# Substitutions in a minibinder against a Campylobacterota cofactor biosynthesis protein

An arginine on a loop of the target stands out at this site, forming salt bridges with a cluster of glutamates on the starting binder. The target is a dinitrogenase iron-molybdenum cofactor biosynthesis domain-containing protein from Campylobacterota, and the binder is an 86-residue minibinder. All structures and outcomes here are computed rather than measured.

Target sequence: MKIVLAVDEDKKTIVKRTGQSAYFAIYEDDKLIKVVPNKHHDGGHHQHKKHEAHDHSHQAHQAHTNSHKKDVEALRGCDIILVQAIGENMKEALESVGLKIQKIRQKHGTTADEVIHNFLNGNI

Starting design: GVTRRQARRFVRRFLRRNGLSSSAERLVIELVDEVLFSGNDDLDEGFLEDMAEIIFEVNWGASERRARRLARRFRRAFRRLRRRYA

That arginine is R105, and its partners are binder E53, E57 and E64. The binder's third helix also lies against target Q84, A85 and I86, while the loop before it reaches target H40, H64 and H68. Each variant is made from the running best, initially the starting design, and compared with it.

Problem 1. Is E64->A harmful or helpful to the complex with the target? Solution. Very harmful, by prediction. E64, on the binder's fourth helix, rests against target R105 and forms salt bridges with R105 and K107. Alanine has neither the charge nor the reach for this, but the variant cannot be placed reliably on the target, so the cause is uncertain. The starting design stays.

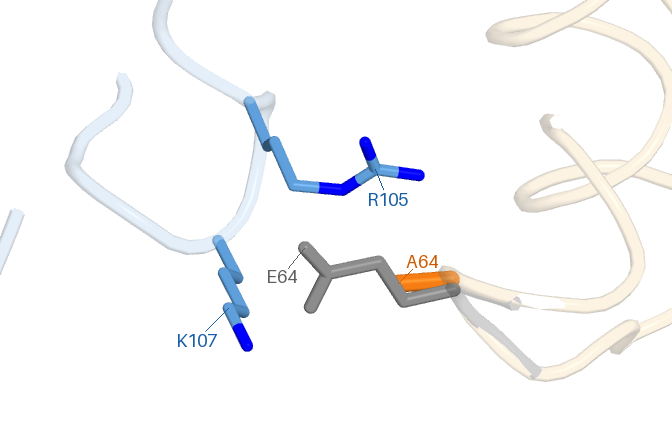
E64->A laid onto the earlier pose near target R105 and K107, with the old side chain gray, the new one orange and target residues blue. Each close-up shows one of several predicted models, with close polar atoms joined by dashes; a bond that most other predictions lack is treated as absent in the text.

Problem 2. Does the D44->N variant retain, exceed or fall short of the binding of the running best? Solution. It is predicted to fall far short. Binder loop residue D44 lies against target G87 and E88 and hydrogen-bonds to the E88 backbone. No dependable pose emerges with asparagine. Since the two side chains are similar in size, the charged group may be the better partner for that backbone. D44 stays.

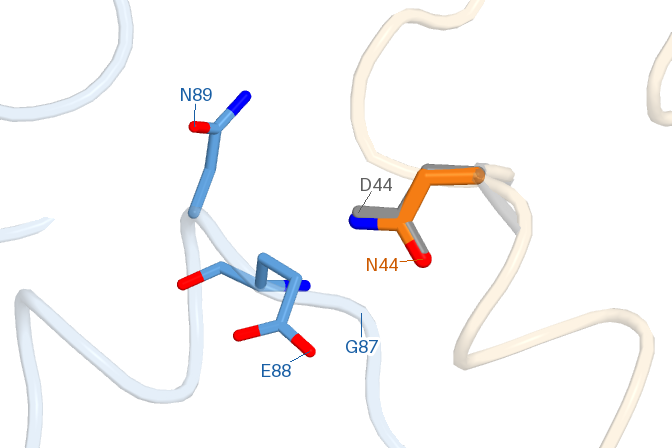
D44->N overlaid on the earlier pose, beside target G87, E88 and N89.

Problem 3. Do D41->L and D50->T together improve recognition of the target? Solution. No, predicted recognition worsens greatly. In the binder's loop, D41 hydrogen-bonds to target H64 and N89. On the third helix, D50 touches target A85, bonds to the I86 backbone and pairs with K103. Both carboxylates disappear and the binder's placement becomes uncertain. The pair is dropped, with neither substitution isolated as the cause.

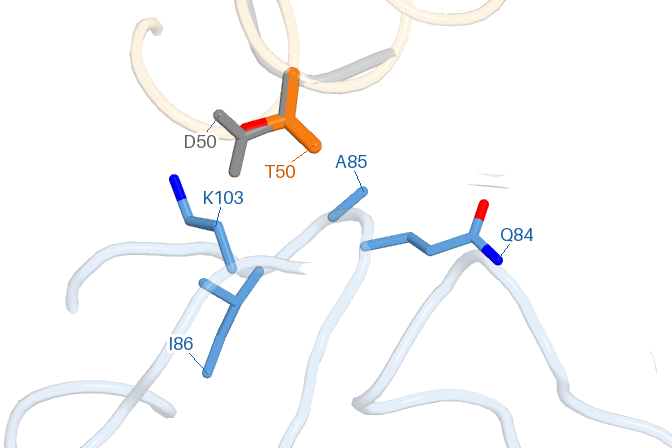
D50->T on the earlier pose, with target Q84, A85, I86 and K103.

Problem 4. Would the binder bind better or worse after E34->L and E53->M? Solution. Far worse, the prediction says. E34 on the binder's second helix forms a salt bridge with target R17, as E53 on the third does with target R105. Nonpolar replacements cannot pair with these charges, which may explain why no convincing complex emerges. Their separate effects are unknown, and neither is kept.

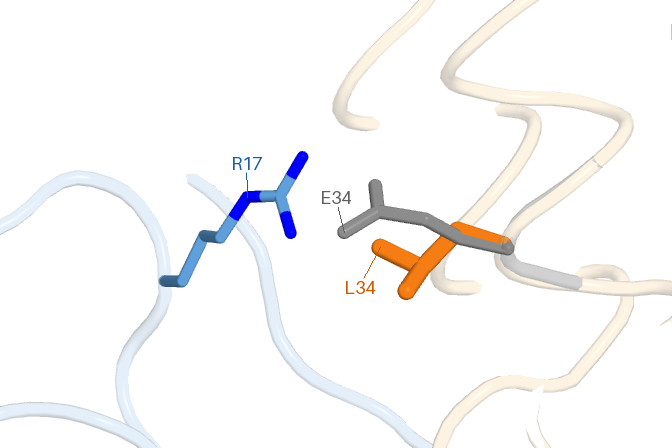
E34->L superimposed on the earlier pose, next to target R17.

Problem 5. Claim: the M51->E variant and the running best bind the target about equally. True or false? Solution. False; the variant is predicted to bind worse. M51, on the binder's third helix, sits against target A85. The variant has no trustworthy pose, but a charge is plausibly costly beside a small nonpolar side chain. Methionine stays.

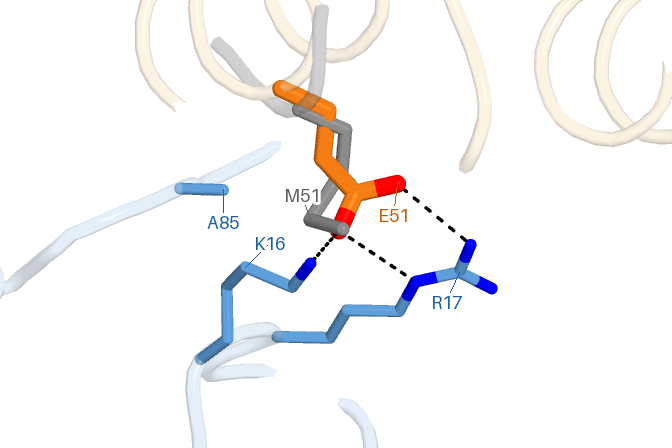
M51->E with target K16, R17 and A85.

Problem 6. What's the binding verdict on E57->D? Solution. Unfavorable: much weaker predicted binding. Binder E57 reaches from the third helix to form a salt bridge with target R105. Aspartate keeps the charge but is one carbon shorter, so reach may matter, although the variant's position is too uncertain to confirm this. E57 stays.

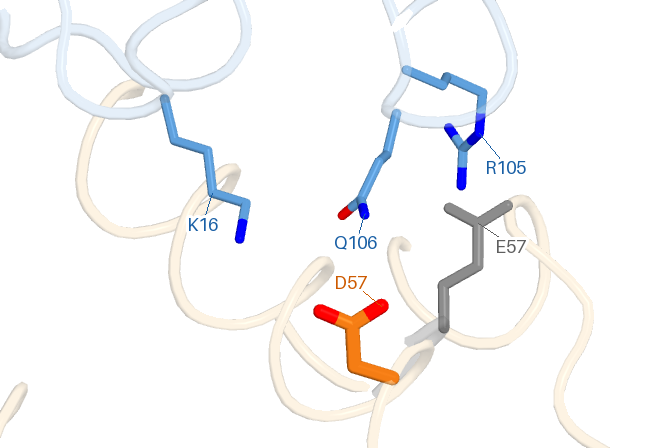
E57->D laid onto the earlier pose, with target K16, R105 and Q106.

Problem 7. Is the combination of L43->N and N59->D harmful or helpful to the complex? Solution. Helpful, as modelled. Binder loop position 43 only grazes target Q20 before and after, and position 59 on the third helix has no lasting contact in either form. Elsewhere, binder M51 gains contact with target R17 and binder V58 with target Q106, while binder F47 leaves target I86. The contacts do not show which substitution helps, or why. Both enter the running best.

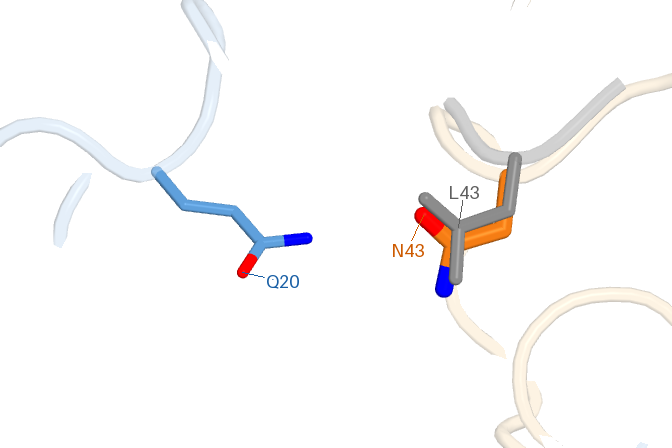
L43->N beside target Q20.

Problem 8. Does the V58->E variant retain, exceed or fall short of the binding of the running best? Solution. It exceeds it, by prediction. On the binder's third helix, valine simply leans on target Q106. Glutamate keeps that contact, hydrogen-bonds to the Q106 backbone and forms a salt bridge with target K16, a charge pairing that probably drives the gain. Binder I54 also meets target R105, while binder E64 loses its hold on R105 and binder D41 its hydrogen bond to target H64. E58 is carried forward.

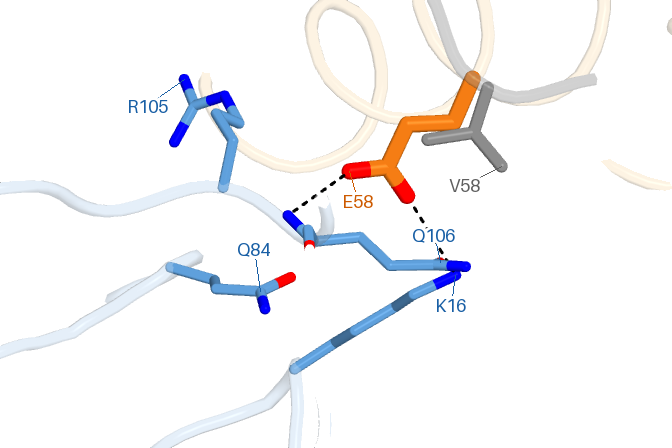
V58->E among target K16, Q84, R105 and Q106.

Problem 9. Does D42->Y confer improved recognition of the target? Solution. Yes, predicted recognition improves. In the binder's loop, aspartate hydrogen-bonds to target H40 and H68. Tyrosine instead nestles against target H68, D71, N89 and M90 and hydrogen-bonds to D71. A large ring with a polar tip seems to suit this mixed surface. Binder N43 gains a hydrogen bond to target Q20, binder D44 bonds to the target N89 backbone, and binder M51 meets target K16, though binder E58 loses its bond to the target Q106 backbone. Y42 joins the running best.

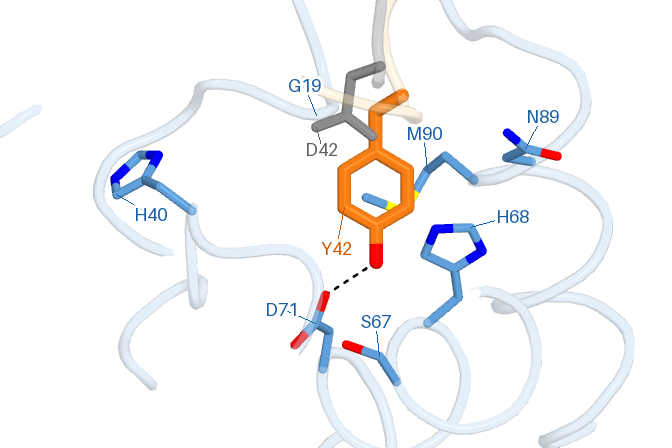
D42->Y with target residues including H40, H68, D71, N89 and M90.

Problem 10. Would the binder bind better or worse after D50->L? Solution. Much worse, as computed. From the third helix, leucine touches target A85 and I86, but it gives up aspartate's hydrogen bond to the I86 backbone and its salt bridge with target K103. Nonpolar contact apparently cannot replace these polar links, even though binder E58 regains its backbone bond to target Q106. D50 stays.

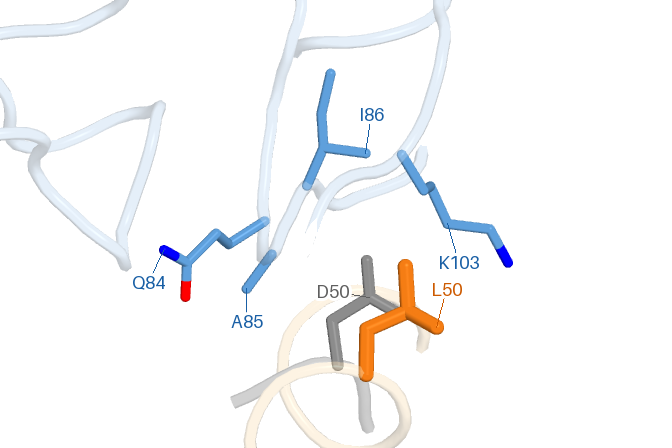
D50->L with target Q84, A85, I86 and K103.

Problem 11. Claim: the E58->R variant and the running best bind the target about equally. True or false? Solution. False; the variant is expected to bind far worse. Arginine hydrogen-bonds to target Q106, but it puts a positive charge beside target K16, where glutamate makes a salt bridge. Trading attraction for repulsion is the likely cost, consistent with glutamate's advantage over valine here. E58 stays.

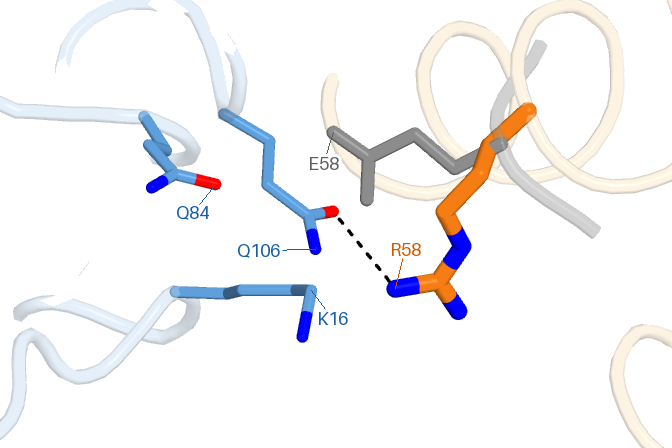
E58->R near target K16, Q84 and Q106.

Problem 12. What's the binding verdict on E53->D? Solution. Unfavorable: predicted binding is far weaker. Binder E53 pairs with target R105, and with the shorter aspartate no reliable arrangement of the complex emerges. As at binder position 57, charge alone seems insufficient. Lost reach could be responsible, as could aspartate's poorer fit in a helix. E53 stays.

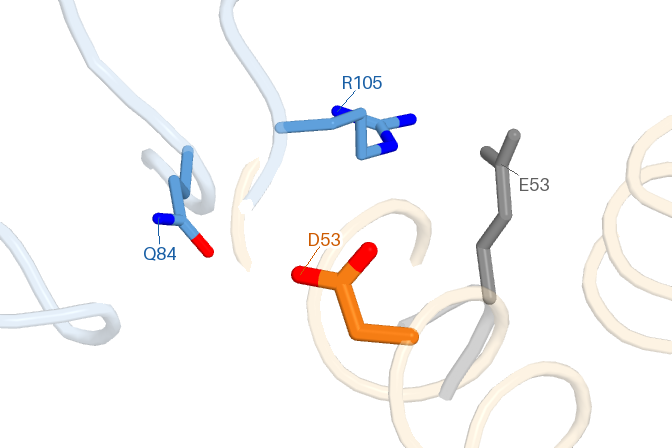
D53 from E53->D overlaid on the earlier pose, with target Q84 and R105.

Problem 13. Is V2->I harmful or helpful to the complex with the target? Solution. Neither; it is predicted to be roughly neutral. Position 2 lies in a loop at the start of the binder, where neither of these similar side chains makes persistent contact with the target. The running best is unchanged.

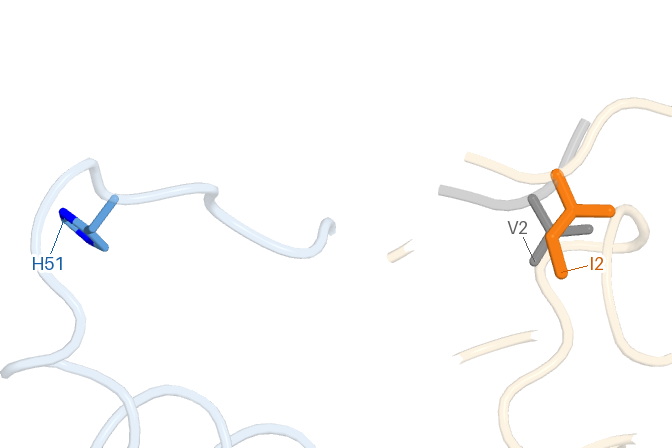
V2->I with target H51.

Problem 14. Does the D41->F variant retain, exceed or fall short of the binding of the running best? Solution. It retains it, as modelled. In the running best, binder D41 touches target H64 and H68 and hydrogen-bonds to H64. Phenylalanine leaves H64 and lies against target H68 and N89. The hydrogen bond from the binder's backbone to N89 survives, suggesting that the main chain matters more than the side chain here. The substitution is not adopted.

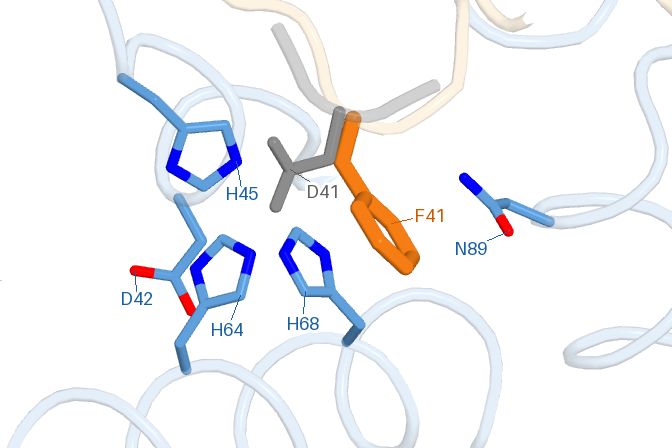
D41->F with target residues including H45, H64, H68 and N89.

Problem 15. Does E64->W confer improved recognition of the target? Solution. No, computed recognition worsens sharply. Binder E64 by now only brushes target K107, yet the tryptophan variant has no credible placement. So slight a contact does not explain the loss. Because alanine also fares badly here, glutamate may contribute through longer-range attraction or by supporting the binder's fold. E64 stays.

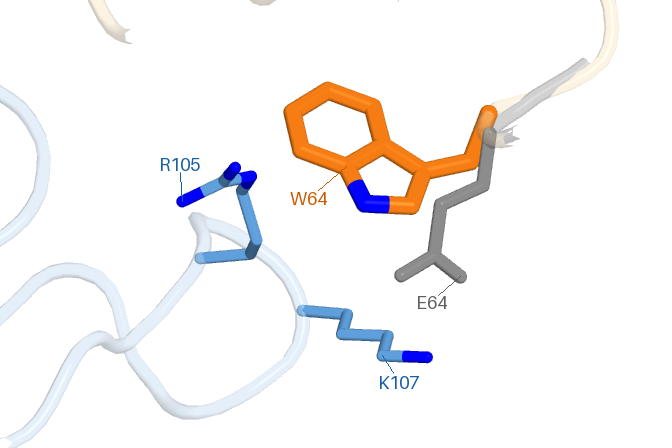
E64->W on the earlier pose, beside target R105 and K107.

Problem 16. Would the binder bind better or worse after D41->P? Solution. Neither; binding is expected to be similar. Proline gives up aspartate's contacts with target H64, but still touches target H68 and keeps the bond from its own backbone to target N89. As with phenylalanine, that preserved bond may explain the tolerance. The running best keeps D41.

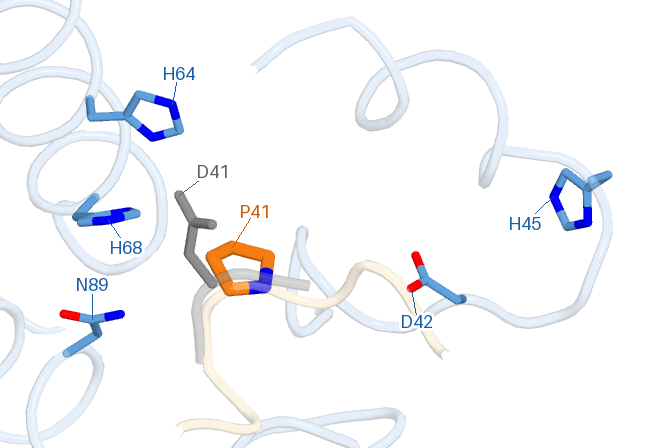
D41->P near target H45, H64, H68 and N89.

Problem 17. Claim: the F37->S variant and the running best bind the target about equally. True or false? Solution. False; predicted binding is far worse. Neither residue at this second-helix position touches the target consistently, and the changes elsewhere, including lost packing between binder Y42 and target D71, offer no clear explanation. Phenylalanine may brace the binder's own helices in a way that small, polar serine cannot. F37 stays.

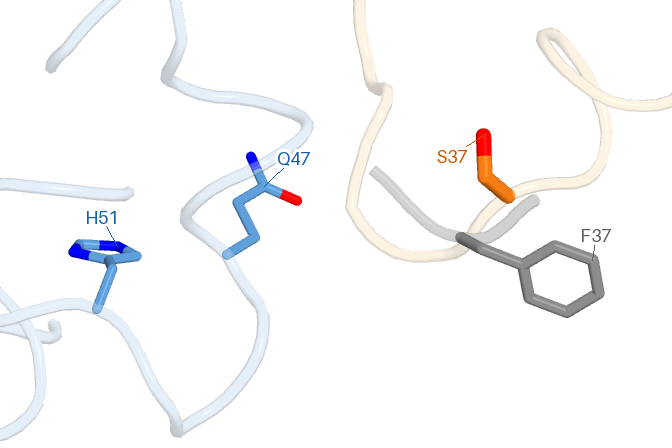
F37->S with target Q47 and H51.

Problem 18. What's the binding verdict on N43->P together with G46->N? Solution. Unfavorable: much weaker binding is predicted. Proline removes the binder loop's hydrogen bond to target Q20. On the third helix, G46 only skims target I86, G87 and E88, whereas asparagine bonds to the I86 backbone. The binder shifts: its Y42 meets Q20 but loses contact with target H68 and the hydrogen bond to target D71, and its D41 backbone releases target N89. This rearrangement probably outweighs the new bond, though neither substitution can be blamed alone. Both are dropped.

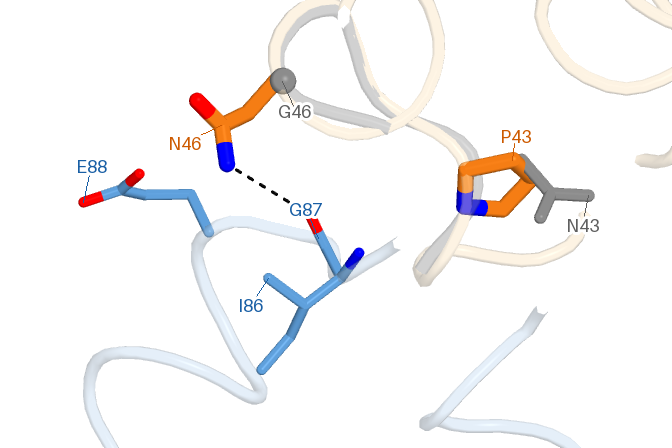
G46->N and N43->P near target I86, G87 and E88, with the old binder laid onto the new pose.

Problem 19. Is D50->E harmful or helpful to the complex with the target? Solution. Neither; the prediction is roughly neutral. Glutamate preserves the contact with target A85, the hydrogen bond to the I86 backbone and the salt bridge with K103, and also rests on I86. Packing of binder Y42 on target D71 and of binder I54 on target K16 is lost, just as with leucine, which points to the missing polar links as leucine's real cost. D50 stays.

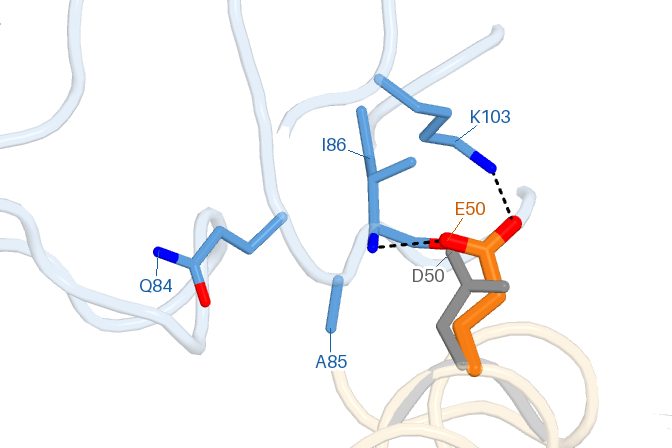
D50->E with target Q84, A85, I86 and K103.

The overall best is the variant from Problem 9, carrying D42->Y, L43->N, V58->E and N59->D. It is predicted to bind far better than the starting design, and its interface is modelled with confidence.

Final design: GVTRRQARRFVRRFLRRNGLSSSAERLVIELVDEVLFSGNDYNDEGFLEDMAEIIFEEDWGASERRARRLARRFRRAFRRLRRRYA

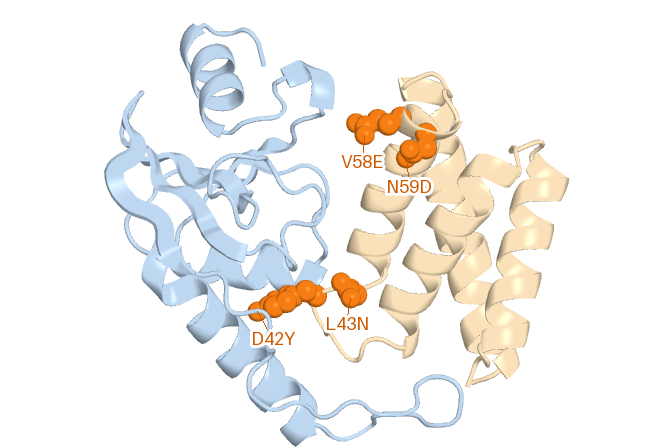
The whole final complex, with the target pale blue, the binder pale orange and the side chains that differ from the start as orange spheres.

The predictions favor a binder that meets this target's basic residues with well-placed acids: binder E34 at target R17, D50 at K103, E53 and E57 at R105, and E58 at K16. Positions 53 and 57 favor glutamate over aspartate, while position 50 accepts either. Alongside these charges, nonpolar binder F47, M51 and I54 cover the surface around target A85.

In the binder's loop, the predictions favor tyrosine at 42, against target H68, D71, N89 and M90, and aspartate at 44, against the target's backbone. Binder N43 bonds to target Q20, though its benefit is seen only together with D59. Position 41 is more permissive, accepting phenylalanine or proline with its backbone bond intact.

The predictions disfavor a positive charge at binder position 58, an acid at 51, leucine at 50, and the combination of proline at 43 with asparagine at 46. They also favor keeping binder F37 and E64, which appear to matter despite having little or no direct contact with the target in the final complex.